The target was hydrogenase maturation protein HypC from Actinomycetes.

Target sequence: MCLGELAQVTEVGPSTAVVSSGDRIRTVSLLTLADRLTPGDWVLTHSGFALARLTPEEAREAAALRATSPTIPERPR

Starting minibinder sequence: SSLALIPLIIIRLVKRFVKKYKKEGGLSKEEIYDKVVKEASEEFRKFADDDEDIEEAIRLIKKVARKQLQ

Modelled complex:
């Protein structure tokens, strides 16, 4: 599941998270995700829903693949 | 761009709510179906991007719910 938007979690609520991708911040539903999230985690999202938690290595690999297009990837912090 | 990901979102929403209401016990399949369709549709409306086809999403929610509750 590598399609979708790569974002970094900034806040975690009971059923939602606030995520950051580039300059954009949005709230996404966590009801589509089995994994628990912690601020700083990387996630793939689509259309307002979290789909997968990524390891730091997976996030770096996803960001690298996206850099072959004009999209600016977010780096792990 | 997003065609494969919307069905996956819907499958996961439906699965989450089916699991929730089966765990409560005491509900018929039809009662679970109604609750699942209502809640999954509400969640999709609340979070989905504005360009998503809500009516088509609801049709798919119903289809997936019937299949998961067979």
């Amino acid at each position: 599941m590598c399609l979708g938007e790569l974002a970094q979690v900034t806040e975690v609520g009971p059923s939602t998270a606030v995520v950051s991708s580039g300059d954009r911040i949005r709230t996404v539903s966590l009801l589509t995700l089995a994994d628990r999230l912690t601020p700083g985690d990387w996630v793939l999202t689509h259309s307002g829903f979290a789909l997968a938690r990524l390891t730091p290595e997976e996030a770096r690999e996803a960001a690298a693949l996206r850099a072959t297009s004009p999209t600016i990837p977010e780096r792990p912090r | 761009s997003s065609l494969a990901l919307i069905p996956l979102i819907i499958i996961r929403l439906v699965k989450r709510f089916v699991k929730k209401y089966k765990k409560e016990g005491g509900l018929s399949k039809e009662e679970i179906y109604d609750k699942v369709v209502k809640e999954a549709s509400e969640e999709f409306r609340k979070f989905a991007d504005d360009d998503e086809d809500i009516e088509e999403a609801i049709r798919l929610i119903k289809k997936v719910a019937r299949k998961q509750l067979q």

All structures were modelled, and every effect on binding was predicted from them rather than measured.

## Variant 1

The first swaps were L5A, I9V and F47Y. In the starting binder, L5 touched target L3 and H46, I9 touched target H46 and F49, and F47 lay across target strand residues T16, V28, S29 and F49. Predicted affinity was far lower, and no reliable binding mode emerged. Shortening two side chains probably removed hydrophobic packing, though the added hydroxyl may also have interfered.

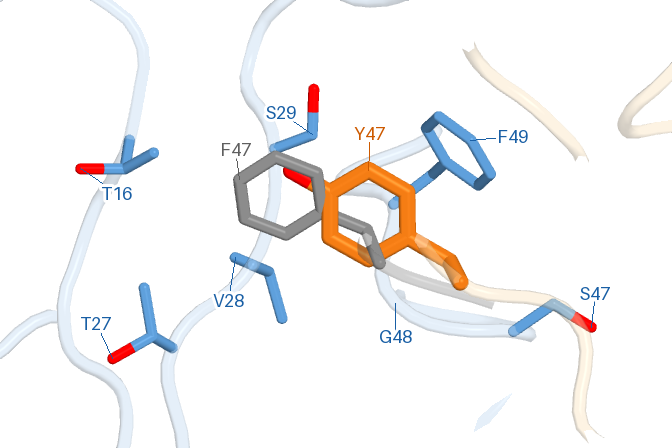
Binder swap F47Y (old side chain gray, new orange) is shown with target T16, V28, S29 and F49 (blue). Dashes in these pictures mark polar contacts in a single prediction; the text follows the consensus of the predictions, so the two can differ.

## Variant 2

L8N, F47V and A48V replaced the same helix 2 ring, a leucine without steady target contact, and a loop alanine that grazed target S47 and F49. The variant greatly underperformed the starting design in silico and could not be placed with confidence. Valine was probably too short to cover the strand surface.

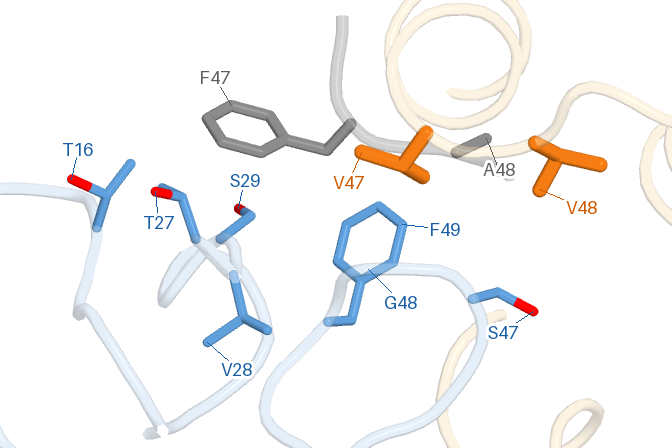
Binder swaps F47V and A48V appear beside target V28, S29, S47 and F49.

## Variant 3

Next came L13N, E43I and E52K. Binder L13 had rested against target T32 and F49, E43 had hydrogen-bonded to target S29 and touched target L31, and E52 had hydrogen-bonded to target S47. The swaps were predicted to destabilize the complex severely, leaving its geometry uncertain. Lost nonpolar packing and lost hydrogen-bond acceptors were both plausible causes.

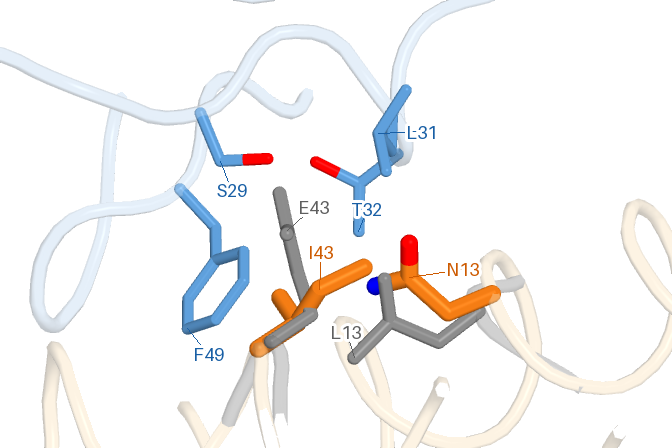
Binder swaps L13N and E43I are overlaid on the earlier pose, with target S29, L31, T32 and F49.

## Variant 4

Of the residues replaced by K15R, R16Y and K46R, only R16 in helix 1 steadily met the target, touching its L31 and hydrogen-bonding to that residue's backbone. Predicted affinity was higher, and this variant became the incumbent, carrying all three swaps forward. Binder Y16 kept the packing without the hydrogen bond. A ring may suit the target leucine better than a flexible, charged chain, although the swap was not tested alone.

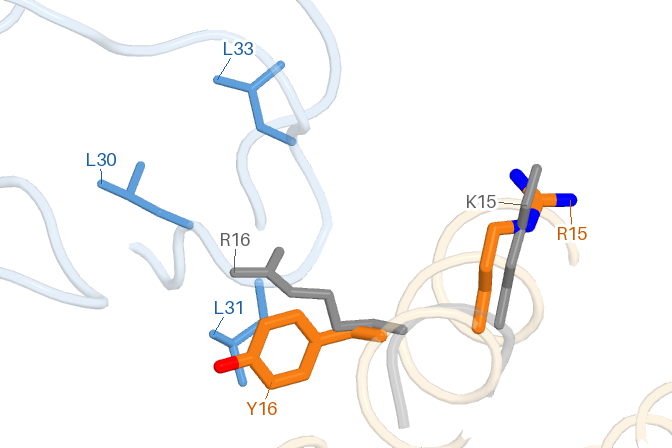
Binder swaps R16Y and K15R are shown with target L30, L31 and L33.

## Variant 5

I6V, F47M and A48S altered an isoleucine touching target H46, the ring on the target strands, and the lightly engaged alanine beside it. The variant underperformed the incumbent in silico. Binder V6 only grazed target H46, M47 exchanged target T16 for T27, and S48 remained peripheral. Looser packing apparently outweighed new contacts from binder L13 to target L31 and from binder E43 to target F49.

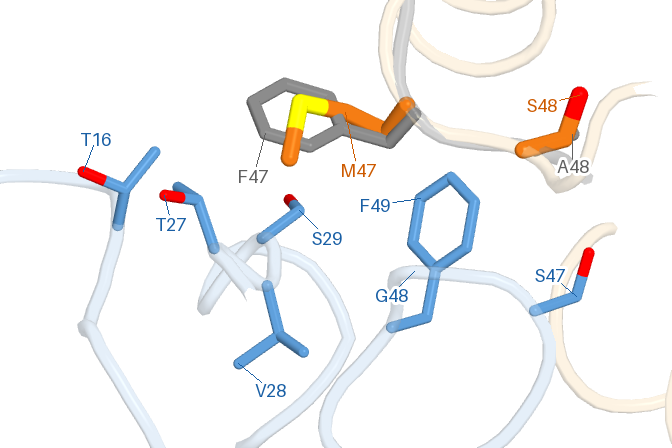
Binder swaps F47M and A48S appear with target T16, T27, V28 and F49.

## Variant 6

F47M and A48S recurred at the strand-facing site, now with I58K, which replaced a helix 3 residue lacking steady target contact. Predicted affinity fell far below the incumbent's. Binder M47 sat much as in variant 5, also reaching target G48. The contacts did not explain the larger loss; lysine at position 58 may have disturbed the binder's own packing.

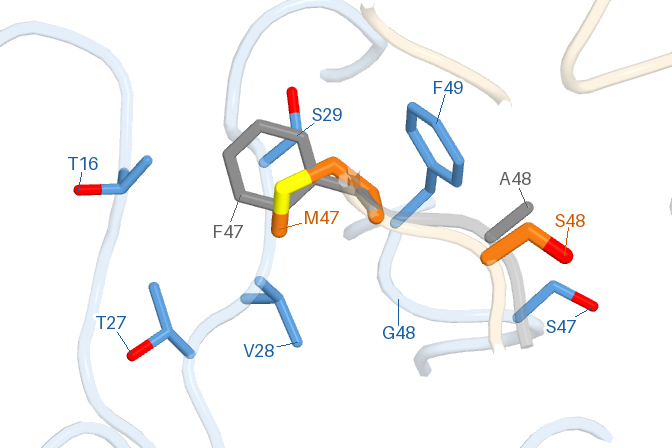
Binder swaps F47M and A48S are drawn with target T27, V28, G48 and F49.

## Variant 7

This variant combined S2G, L5I and L13R. In the incumbent, S2 brushed target H46, L5 met target L3, H46 and L51, and L13 covered target T32 and F49. A large destabilization was predicted, with no dependable pose. A charge against the target's aromatic ring was a likely liability, though isoleucine's branching might also have fitted poorly.

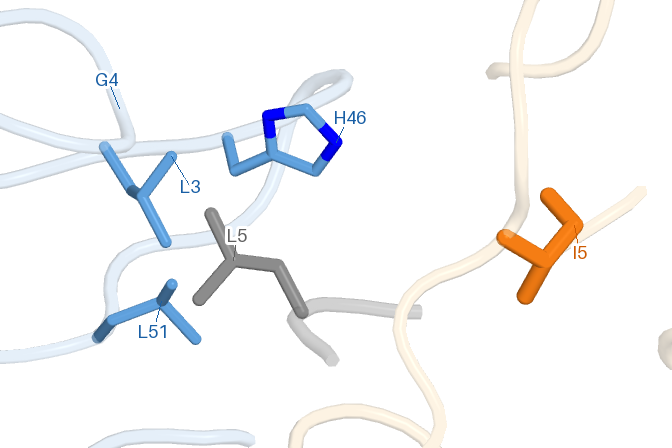
Binder swap L5I is superimposed on the earlier pose beside target L3, G4, H46 and L51.

## Variant 8

F47V, A48K and D49F changed the strand-facing ring and the following loop, where binder D49 formed a salt bridge with target R26 and a backbone hydrogen bond to target S47. The variant underperformed heavily in silico, and its placement was unresolved. Removing the ring and the charge pair together probably left this region poorly anchored.

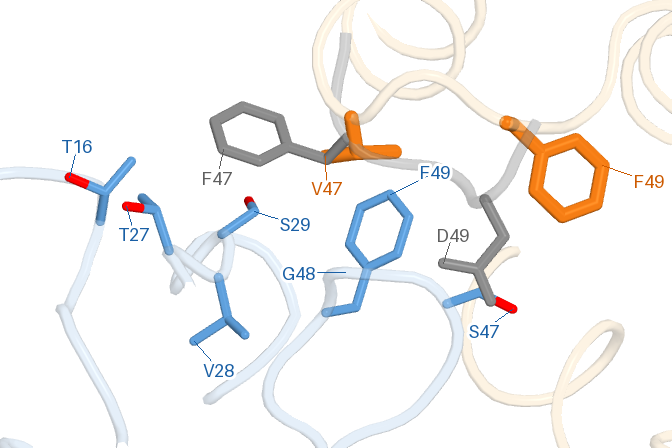
Binder swaps F47V and D49F are shown near target V28, S29, S47 and F49.

## Variant 9

L13N, E43D and F44L replaced two binder residues resting on target F49, along with the glutamate bonded to target S29. Predicted affinity dropped sharply, and no convincing complex was obtained. The target ring may have lost its nonpolar cover, while aspartate may have been too short for the hydrogen bond.

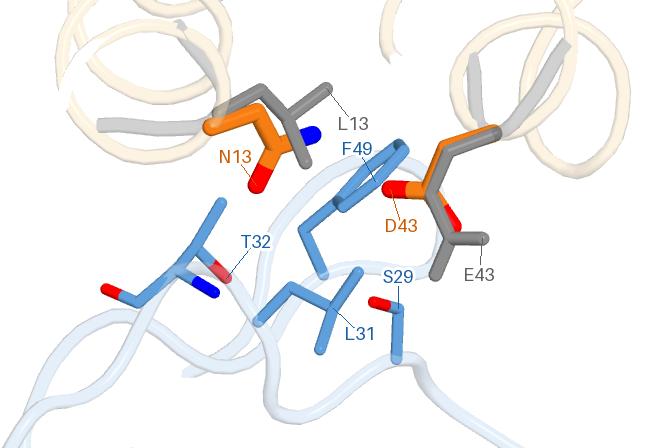
Binder swaps L13N and E43D are laid over the earlier pose, with target S29, L31, T32 and F49.

## Variant 10

S1N and S2N replaced terminal serines that skimmed target H46, and L13Q replaced the leucine on target T32 and F49. In silico, the variant fell far short of the incumbent and lacked a trustworthy pose. Because the serines were marginal contacts, the polar amide at position 13 was the likelier cause.

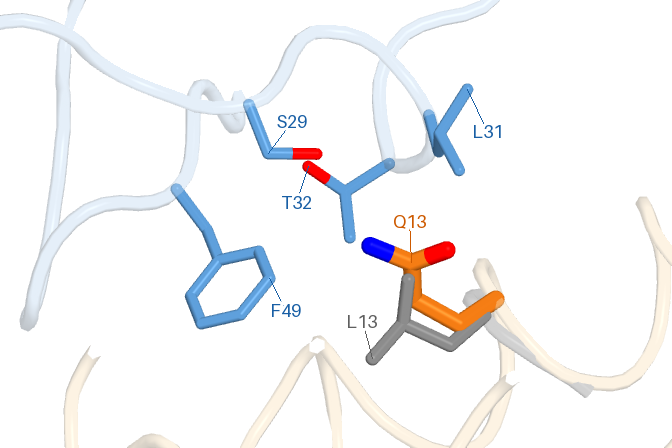
Binder swap L13Q is overlaid on the earlier pose near target L31, T32 and F49.

## Variant 11

F44V, F47T and A48L all involved neighbours of target F49, which both phenylalanines packed against and the alanine grazed. The combination was predicted to destabilize the complex greatly, and no clear binding mode remained. A larger loop residue seemingly could not compensate for the lost aromatic surface.

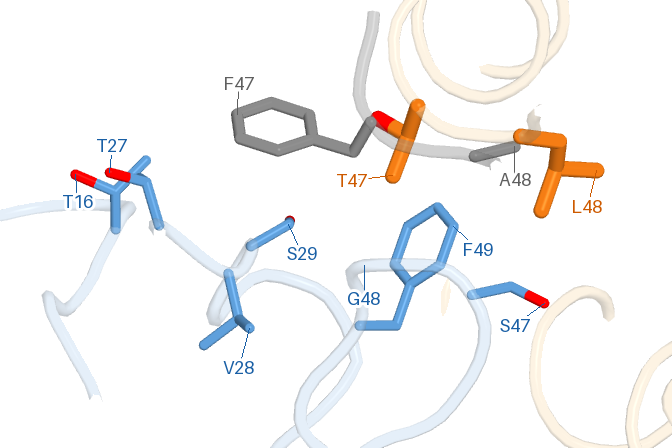
Binder swaps F47T and A48L appear with target T16, V28, S47 and F49.

## Variant 12

F47V and A48G, at the strand-facing site, accompanied E52R, which replaced a hydrogen-bond partner of target S47. Predicted affinity was much lower. Binder V47 touched target S29, G48 and F49 but missed T16 and V28. Binder G48 and R52 had no steady contacts, and D49 lost its backbone bond to target S47. This loosening probably outweighed gains elsewhere, including a backbone hydrogen bond between binder S1 and target C2.

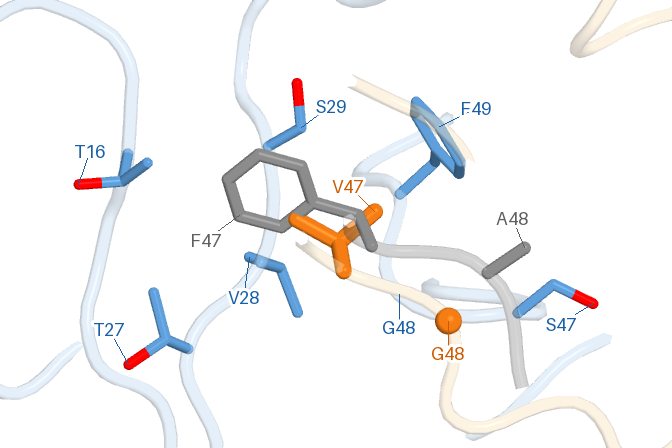
Binder swaps F47V and A48G are drawn beside target T16, V28, S29 and F49.

## Variant 13

L5F, Y16R and K63S replaced, respectively, the leucine on target L3, H46 and L51, the tyrosine on target L31, and a helix 3 lysine without steady contact. The result underperformed the incumbent in silico. Nevertheless, binder F5 additionally reached target M1, C2 and G4, and R16 regained its hydrogen bond to the target L31 backbone. These gains left the decline unexplained, although it was consistent with a preference for tyrosine at position 16.

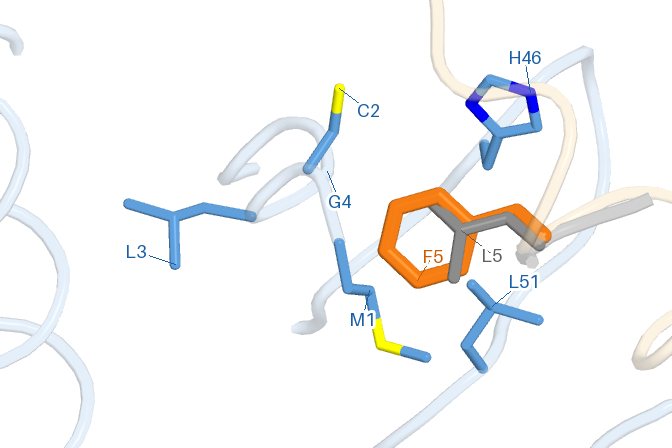
Binder swap F5 in place of L5 is shown with target M1, C2, L3, G4, H46 and L51.

## Variant 14

K19R and E24A in helix 1 and E56A in helix 3 changed residues with no steady target contact. This variant outperformed the incumbent in silico and replaced it, with all three swaps retained. The new side chains made no steady contacts either, so direct interactions offered no explanation. Alanine may have stabilized the helices, or removing negative charge may have suited the mildly acidic target.

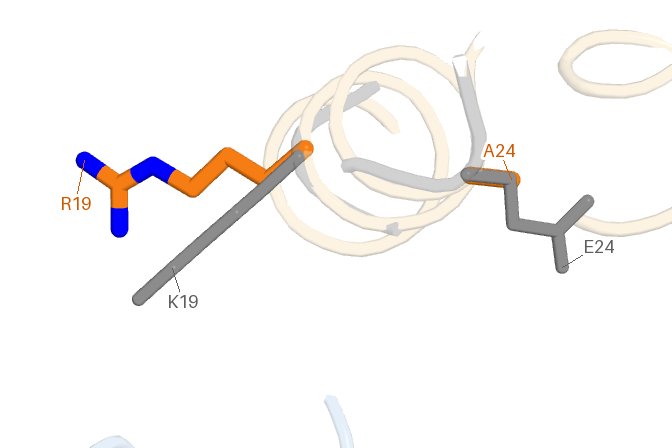
Binder swaps K19R and E24A are shown, with no target residue near enough to draw.

## Variant 15

L5Q, L13W and Y16F ran along helix 1, where L5 met target L3, H46 and L51, L13 met target T32 and F49, and Y16 met target L31. Predicted affinity was far below that of the new incumbent, and the binding mode was uncertain. Tryptophan may have been too bulky, or glutamine too polar for its leucine neighbours.

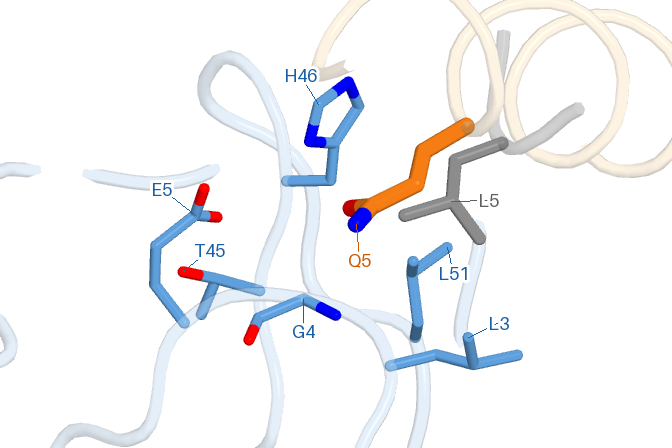
Binder swap L5Q is superimposed on the earlier pose with target L3, G4, H46 and L51.

## Variant 16

L5M, F47S and A48W changed the leucine by target H46, the helix 2 ring and its neighbouring alanine. The incumbent's F47 spanned target T16, T27, V28, S29 and F49, and its backbone hydrogen-bonded to target R26. Strong destabilization was predicted, without a credible pose. Serine presumably left the strand surface uncovered, and tryptophan may have crowded the loop.

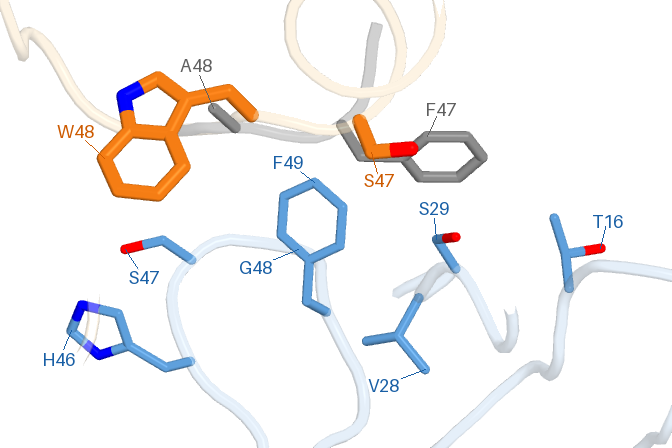
Binder swaps F47S and A48W appear near target V28, H46, S47 and F49.

## Variant 17

L5E, R12E and D49A replaced the leucine on target L3, H46 and L51, an arginine hydrogen-bonded to the backbone of target T32 and L51, and the aspartate paired with target R26. The variant underperformed by a wide margin in silico. Binder E5 kept its neighbours and added a hydrogen bond to the target G4 backbone, but E12 lost the arginine's bonds and A49 lost the salt bridge. Those losses probably dominated, since glutamate cannot donate to backbone carbonyls and alanine carries no charge.

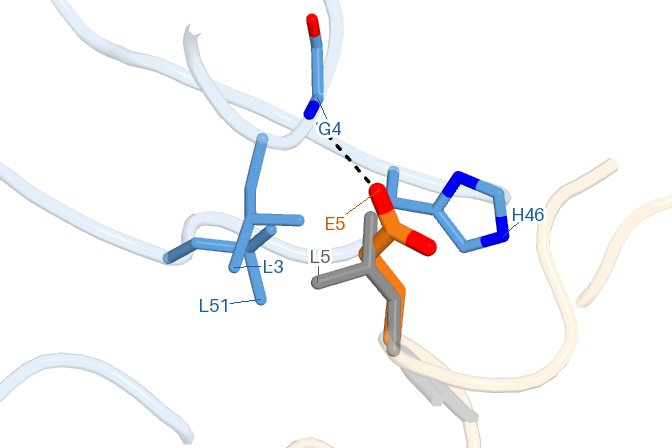
Binder swap L5E is drawn with target L3, G4, H46 and L51.

## What the predictions favored

The best design was variant 14, which carried K15R, R16Y, K19R, E24A, K46R and E56A and had far higher predicted affinity than the start.

Final sequence: SSLALIPLIIIRLVRYFVRKYKKAGGLSKEEIYDKVVKEASEEFRRFADDDEDIEAAIRLIKKVARKQLQ

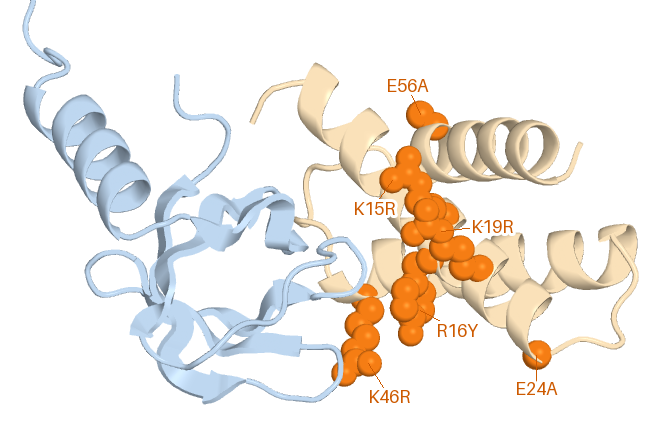
The final complex shows the target in pale blue, the binder in pale orange, and side chains changed from the start as orange spheres.

The predictions favored a hydrophobic binder face: L5, I6 and I9 around target H46; I9, L13, F44 and F47 around target F49; and aromatic Y16 and F17 on target L31. Polar anchors completed it, with binder R12 donating to the target backbone, E43 and E52 bonding to target S29 and S47, and D49 pairing with target R26.

Because swaps were always grouped, individual preferences remained inferences. Still, predicted affinity fell whenever binder F47, L13 or L5 was replaced, even when contacts were added. The predictions thus argued for phenylalanine at 47 and leucine at 5 and 13, and against shrinking that face, making it polar or removing its charged anchors. Predicted gains came with this core intact, tyrosine at 16, and arginine or alanine at positions outside the interface.